Side-chain replacements in a minibinder against 2'-5' RNA ligase

Target, 2'-5' RNA ligase: MGDVVSIELLLDDETQGSVRADWEHLARAGHSSLAAHTAPSNRPHITVLVRQSLPLVDFASASALLPVRVMLGTPIVFEHGDRGVLARPVVLDEALLAVYNAVRAAVPPGEDAPHTDPDSWTPHVTLARRLRLASLDDARALLGPERVGWAVGLRRGDSRTRTVTTFG

Starting binder, 86 residues: MKKEKKKLRKDKRMLRSALRFLKIAYKTGPKSFRRALARTYPVHSERIRKNPELRKYFEKKFRKKFGKRLKKDPKARKLFRKLLKR

Predicted starting complex, target first:
Amino acid sequence: MGDVVSIELLLDDETQGSVRADWEHLARAGHSSLAAHTAPSNRPHITVLVRQSLPLVDFASASALLPVRVMLGTPIVFEHGDRGVLARPVVLDEALLAVYNAVRAAVPPGEDAPHTDPDSWTPHVTLARRLRLASLDDARALLGPERVGWAVGLRRGDSRTRTVTTFG
Amino acid sequence: MKKEKKKLRKDKRMLRSALRFLKIAYKTGPKSFRRALARTYPVHSERIRKNPELRKYFEKKFRKKFGKRLKKDPKARKLFRKLLKR
Repeated sequence: MGDVVSIELLLDDETQGSVRADWEHLARAGHSSLAAHTAPSNRPHITVLVRQSLPLVDFASASALLPVRVMLGTPIVFEHGDRGVLARPVVLDEALLAVYNAVRAAVPPGEDAPHTDPDSWTPHVTLARRLRLASLDDARALLGPERVGWAVGLRRGDSRTRTVTTFG
Repeated sequence: MKKEKKKLRKDKRMLRSALRFLKIAYKTGPKSFRRALARTYPVHSERIRKNPELRKYFEKKFRKKFGKRLKKDPKARKLFRKLLKR
């Protein structure tokens, strides 16, 4: 259960920069932040699909729909005990749903991770994975405004091999 | 028609995502909830208003999940009423 393969949408440079700024502000103030991860592959993204295993498949049909507009909202927290995942929600509109459906059409049937299946897909951009809930108000005060950006690329991340493959 | 059923399924999926984020924002706090509702409005208001079946679906789910908040929060109540107006 620890190893996963994920299909992820990548953001335009300006939107990526704004999310990285959020990461840096959290880290500088001593909060949980994705800035703590130094791997070159560490970058803002929207998770579309997560499986325990997934063959390499062609996502040309999904890539052809990019870019699509993505609307990043004010940060919310997915609670887990006394901590939570701090994230910006992404509005699921027709254009983004079409990209999601194209990704799913390209993959074989399989068991989806929670909240990535068609009936419950909850697109978001993660800022911190283990934010103390007691610190939520302080952390939110450090973050930039809502924004409209673009999803511009797709990638496959494989946690077992620690590799990424970028498509378009 | 087949196209109408497919469109309704897609619209419900988008609205379920919106409802899920509203639930998370509700737990976060009243300001978060109002901002999430205000941001959801421009994206989905037309589809909710145009389709009576979709409007009934959304209103039923929304009131079931957030009815207590609507009683306590006049600003949220106002935003919700705007979303449902024709």

The binder initially met the target with two helices. Helix 1 lay across a largely hydrophobic surface that included target Ile76, Phe78, Pro89, Leu92 and Leu97, and reached the loop from Pro118 to Thr122. Helix 2 contacted target Met71, Thr74, Val91, Arg140 and Glu146.

All structures and binding changes described here were computed, not observed experimentally. Each design was compared with its parent, the best design up to that point.

1. Arg20Gly replaced a helix 1 arginine that hydrogen-bonded to the backbone of target Asp119 and Ser120 and rested against Ser120 and Thr122. When it was introduced, the model predicted looser binding, and the parent was kept. Gly20 made no stable contact, and glycine may also have destabilized the helix.

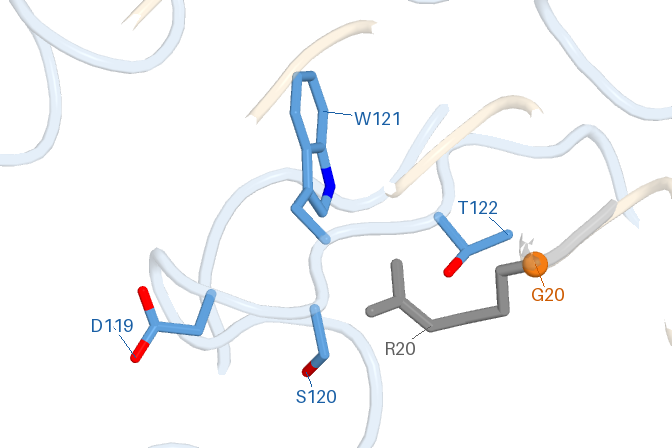
Arg20Gly, with the old side chain in gray, the new residue in orange and target Asp119, Ser120, Trp121 and Thr122 in blue. Dashes in these pictures mark polar contacts in a single prediction; a bond that most other predictions lack is treated as absent in the text.

2. Arg35Val replaced a helix 2 arginine that lay against target Thr74 and formed a salt bridge with Glu146. Predicted binding was severely impaired. The binder could not be placed reliably on the target, perhaps because the short, nonpolar valine could supply no polar interaction there.

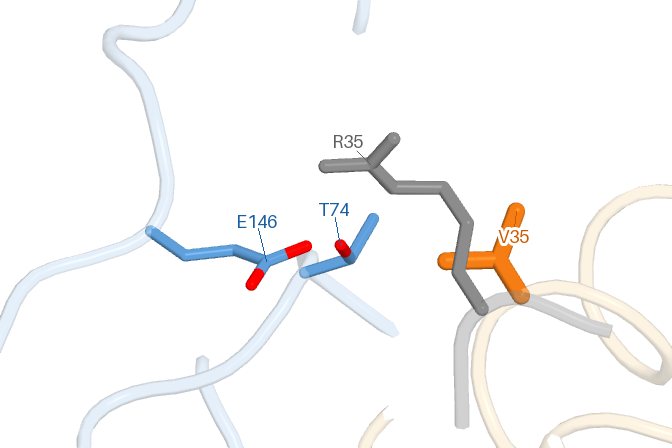
Arg35Val beside target Thr74 and Glu146.

3. Ser32Ala removed a helix 2 hydroxyl that hydrogen-bonded to target Arg140. After this replacement, the binder was expected to bind more tightly, and it became the parent. Ala32 only grazed Arg140, but binder Thr28 now contacted that residue and binder Arg39 reached target Met71. Alanine's preference for helices may have helped seat this region.

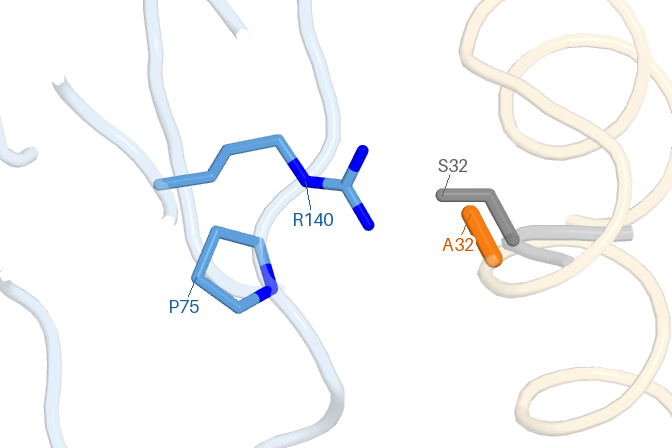
Ser32Ala with target Pro75 and Arg140.

4. Arg13Glu reversed the charge of a helix 1 residue that hydrogen-bonded to target Asn101 and the backbone of Pro118, against which it also packed. The model gave much looser binding. Glu13 merely brushed target Leu92 and Leu97, and binder Thr28 lost its contact with target Arg140. Glutamate's inability to donate those hydrogen bonds was a likely cause.

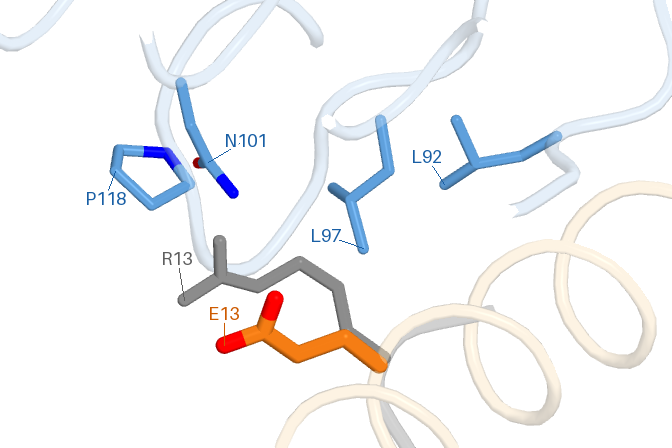
Arg13Glu among target Leu92, Leu97, Asn101 and Pro118.

5. Ala25Leu + Ala32Leu enlarged two alanines, in helices 1 and 2, that lightly touched target Ile76 and Arg140, respectively. Modelled binding was greatly impaired, and no dependable complex emerged. One or both leucines may have been too bulky, but their effects were not separated.

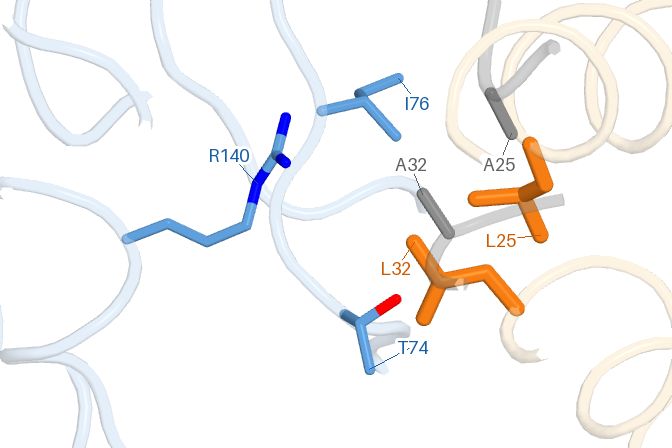
Ala25Leu + Ala32Leu with target Thr74, Ile76 and Arg140.

6. Arg13Glu + Phe21Lys replaced the arginine bonded to target Asn101 and Pro118, together with a helix 1 ring nestled against target Ile76, Pro89, Thr122 and Pro123. The resulting binder was predicted to bind far more loosely, and its placement was uncertain. Because Arg13Glu was already very damaging alone, this design did not reveal the lysine's share.

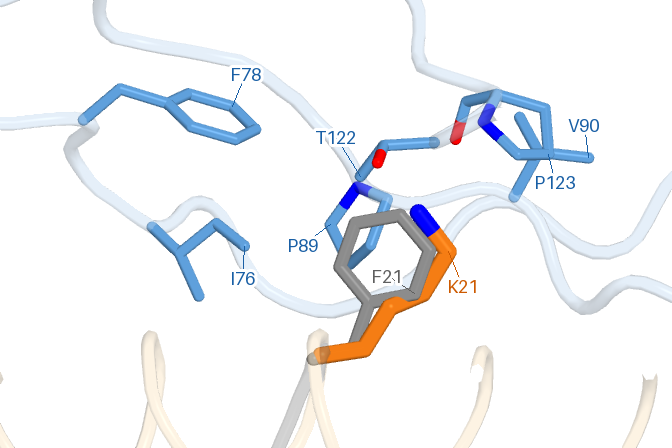
Phe21Lys from the double replacement, overlaid on the parent's pose near target Ile76, Phe78, Pro89 and Pro123.

7. Asp11Ser removed a negative charge in helix 1 that sat close to the likewise negative target Glu94. With serine introduced, the prediction was looser binding. Ser11 had no persistent target contact. Relieving the repulsion might have been expected to help, so the contacts did not explain this result.

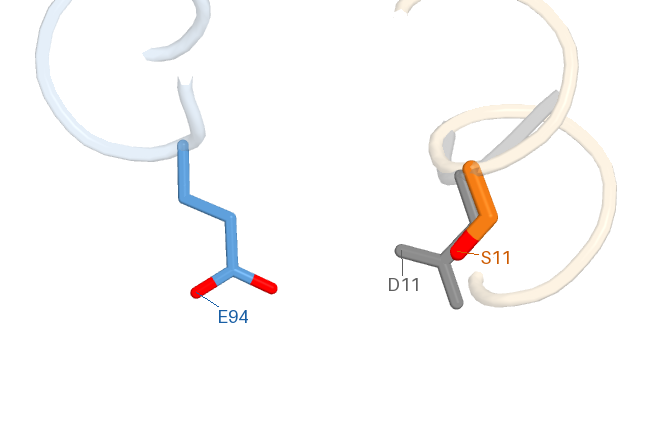
Asp11Ser near target Glu94.

8. Phe21Lys, now alone, replaced the ring that contacted target Ile76, Pro89, Thr122 and Pro123. Computed binding was severely impaired, with no well-defined binding position. The mostly nonpolar patch probably could not accommodate a charge in place of an aromatic ring.

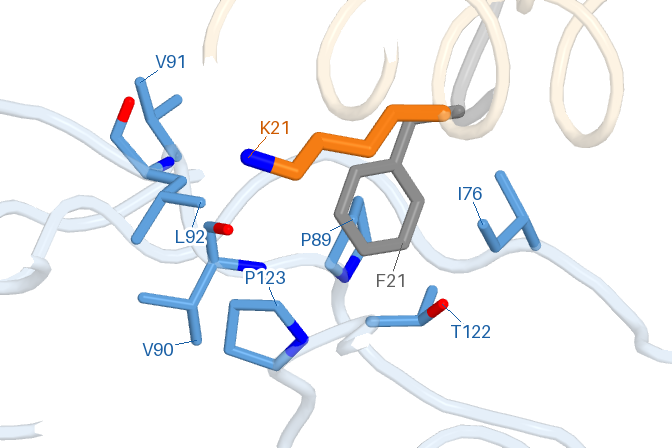
Phe21Lys overlaid on the parent's pose, with target Ile76, Pro89, Val91, Thr122 and Pro123.

9. Lys27Arg exchanged a helix 1 lysine that scarcely reached target Glu79. Afterward, the binder was expected to bind about as before, and the parent was kept. Arg27 formed a salt bridge with Glu79, while binder Thr28 lost contact with target Arg140. The gain and loss may have offset each other.

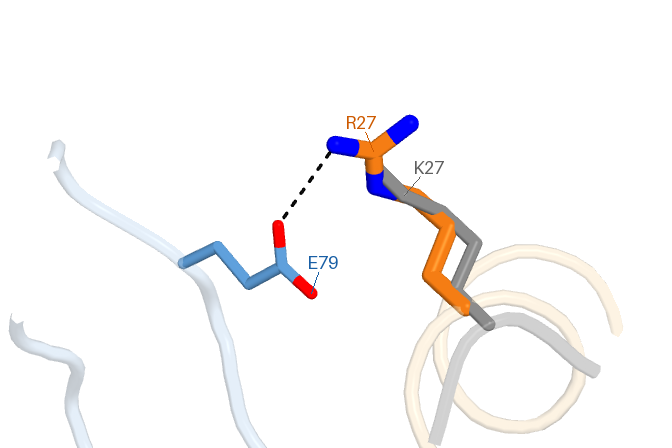
Lys27Arg beside target Glu79.

10. Met14Thr shortened a helix 1 side chain that lay across target Leu92, Asp93, Glu94 and Leu97. Its introduction led to looser predicted binding. Thr14 retained only Leu92 and Asp93. Binder Arg13 and Arg35 gained contacts with target Leu97 and Thr74, respectively, while binder Thr28 parted from Arg140. Threonine was probably too small and polar to cover this patch.

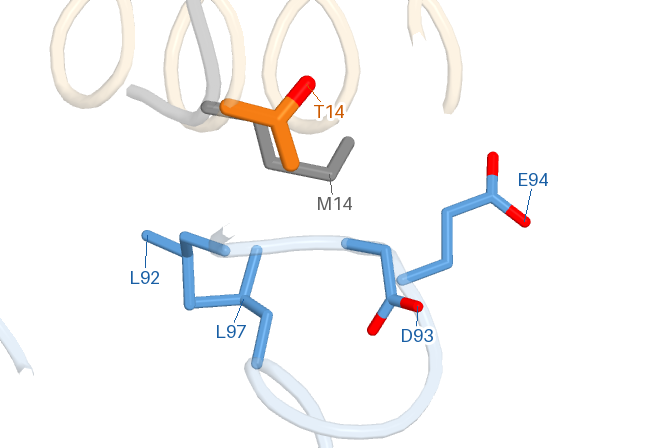
Met14Thr against target Leu92, Asp93, Glu94 and Leu97.

11. Arg20Met + Phe21Lys replaced the ring on the target's Pro89 patch and the adjacent arginine, which in this parent touched target Ser120 and hydrogen-bonded to the backbone of Asp119 and Trp121. Predicted binding was greatly impaired, and the complex could not be modelled with confidence. Phe21Lys alone had done the same, so methionine's effect remained unknown.

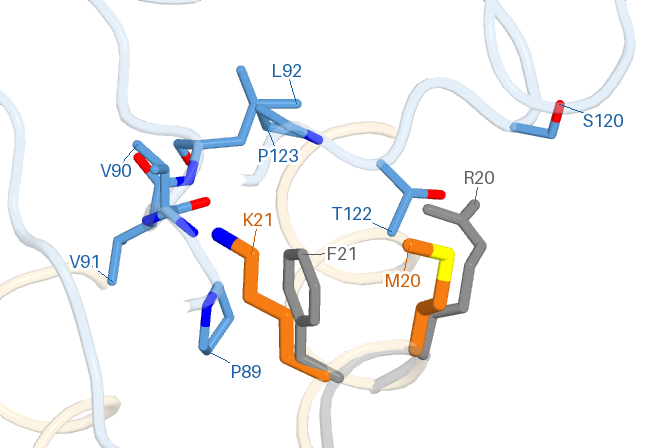
Arg20Met + Phe21Lys overlaid on the parent's pose, with target Pro89, Ser120, Thr122 and Pro123.

12. Met14Leu + Gly29Ser replaced the methionine covering target Leu92, Asp93, Glu94 and Leu97, and a loop glycine with no stable target contact. This binder was predicted to bind more tightly and became the parent. Leu14 kept the methionine's partners, and Ser29 hydrogen-bonded to target Arg140. Target Glu94 also gained packing from binder Lys10 and a salt bridge from binder Arg47. Leucine's fit, the new hydrogen bond or both could have been responsible.

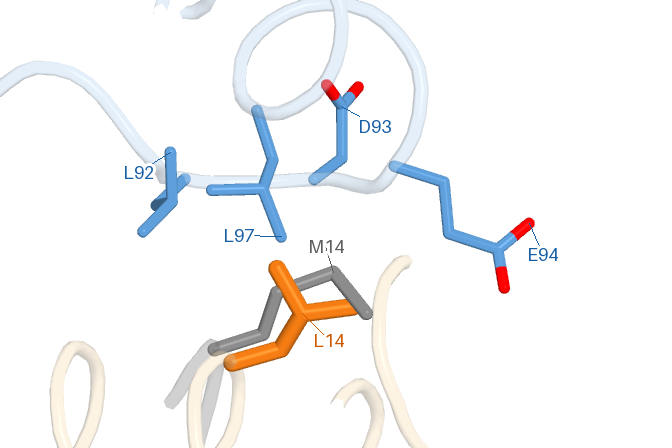
Met14Leu with target Leu92, Asp93, Glu94 and Leu97.

13. Phe21Tyr added a hydroxyl to the ring lying against target Ile76, Pro89, Thr122 and Pro123. When it was introduced, the model predicted tighter binding, and this design became the parent. Tyr21 packed against Pro89 and Val91. The ring may have found a better seat, although no hydrogen bond from the hydroxyl appeared to explain the gain.

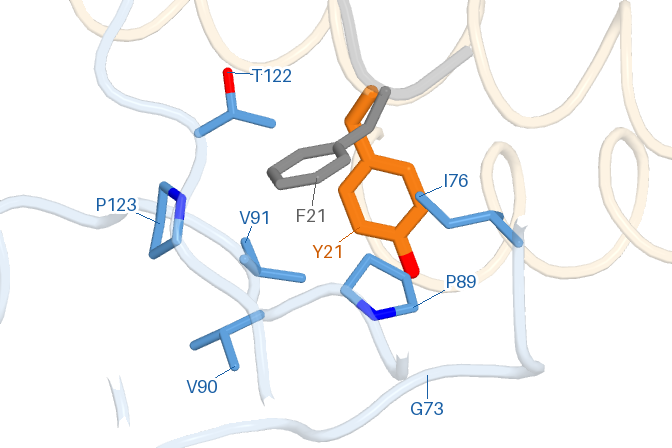
Phe21Tyr among target Ile76, Pro89, Val91, Thr122 and Pro123.

14. Tyr21Lys replaced the new ring on target Pro89 and Val91. Modelled binding was severely impaired, and no reliable arrangement was found. As with Phe21Lys, this suggested that the patch needed a broad, uncharged side chain.

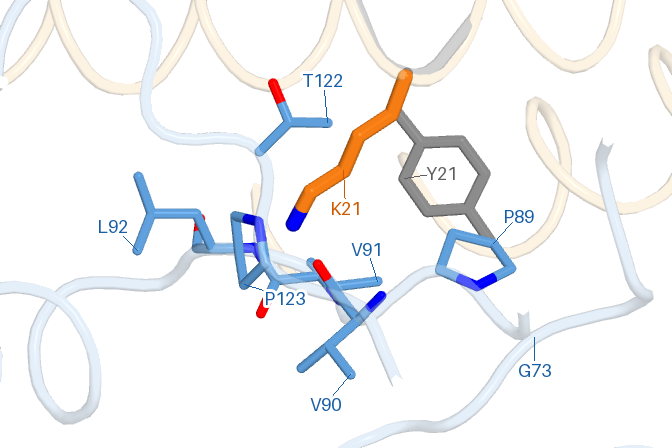
Tyr21Lys overlaid on the parent's pose, with target Pro89, Val90, Val91 and Leu92.

15. Thr28Phe replaced a helix 1 threonine that by now packed against target Ile76 and Val77 and hydrogen-bonded to the Val77 backbone. After the replacement, the binder was expected to bind far more loosely, and its position was unresolved. Phenylalanine lacked the hydroxyl and probably crowded the target strand.

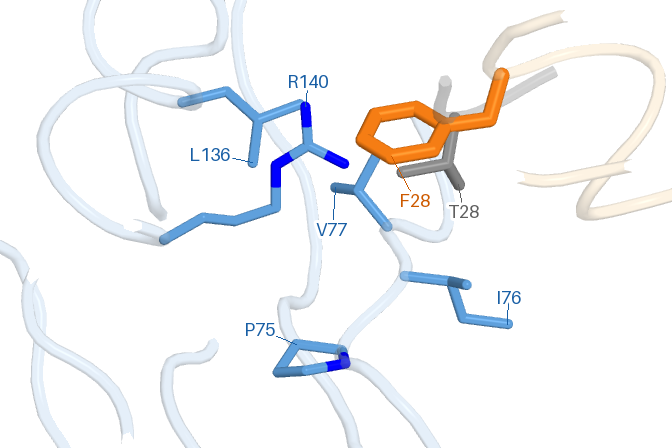
Thr28Phe with target Pro75, Ile76, Val77, Leu136 and Arg140.

16. Lys10Leu replaced a helix 1 lysine that lay against target Glu94 and Leu97 and formed a salt bridge with the former. The model predicted roughly steady binding, and the parent was kept. Leu10 only skimmed target Leu97 and Asn101, but binder Lys7 took up a salt bridge with Glu94, which may have compensated.

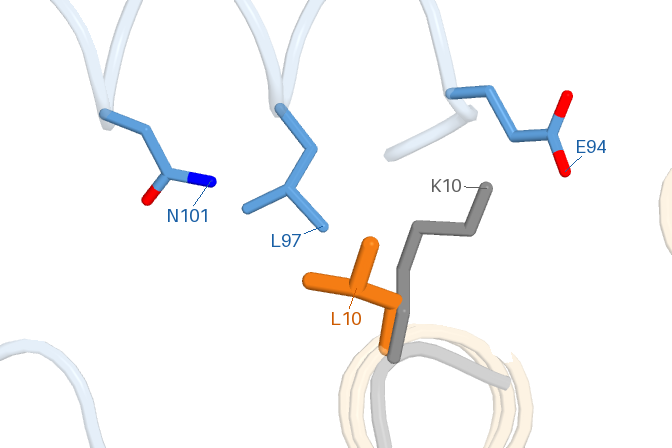
Lys10Leu near target Glu94, Leu97 and Asn101.

17. Arg35His replaced the arginine that contacted target Thr74 and paired with the charge of Glu146. Predicted binding was impaired. His35 touched and hydrogen-bonded to Thr74 but no longer engaged Glu146, suggesting that the new bond did not make up for the salt bridge.

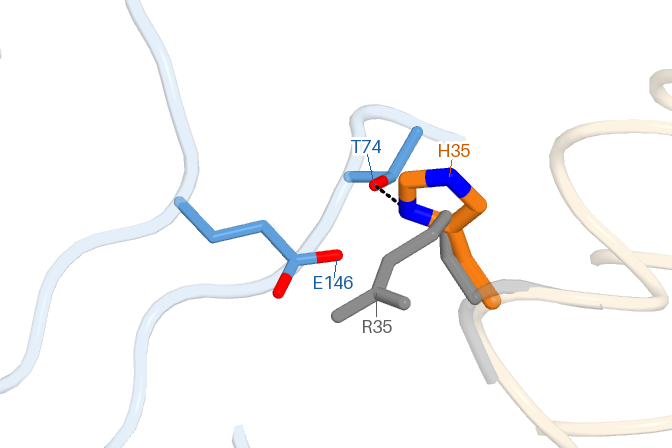
Arg35His beside target Thr74 and Glu146.

Design 13 was the best overall. It carried Met14Leu + Phe21Tyr + Gly29Ser + Ser32Ala and was predicted to bind far better than the starting binder, with a confidently modelled interface.

Final binder: MKKEKKKLRKDKRLLRSALRYLKIAYKTSPKAFRRALARTYPVHSERIRKNPELRKYFEKKFRKKFGKRLKKDPKARKLFRKLLKR

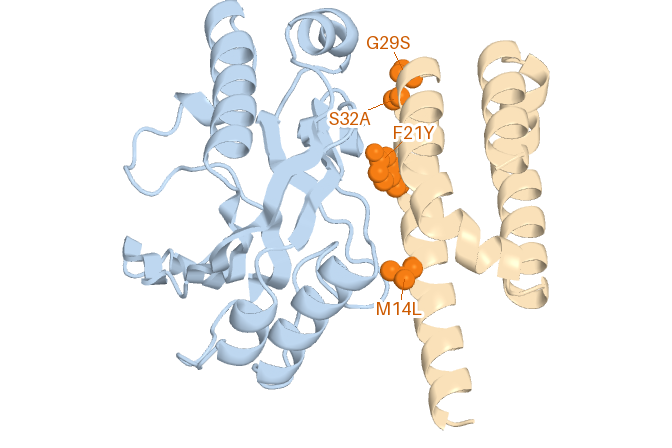
The final complex, with the target in pale blue, the binder in pale orange and side chains that differ from the start as orange spheres.

The predictions favored a hydrophobic face on binder helix 1. Position 21 called for an aromatic ring against target Pro89 and its neighbors, with tyrosine preferred to phenylalanine. Position 14 suited leucine or methionine over target Leu92 and Leu97, while binder Ile24, never varied, covered target Ile76 and Phe78. Small residues were favored near the turn between the helices: threonine at 28, bonded to the target Val77 backbone, and alanine at 32. Binder Ser29 was never tested alone, and its hydrogen bond did not persist in the final model.

Around this core, the predictions favored arginine at binder position 13 for target Asn101, at 20 for the Asp119 and Trp121 backbone, and at 35 for Glu146. Aspartate was preferred to serine at 11 for unclear reasons, whereas positions 10 and 27 each tolerated the replacement tried. The models argued against lysine at 21, glutamate at 13, a short polar residue at 14, shortening the arginines at 20 and 35, and added bulk at 28 or at 25 and 32 together.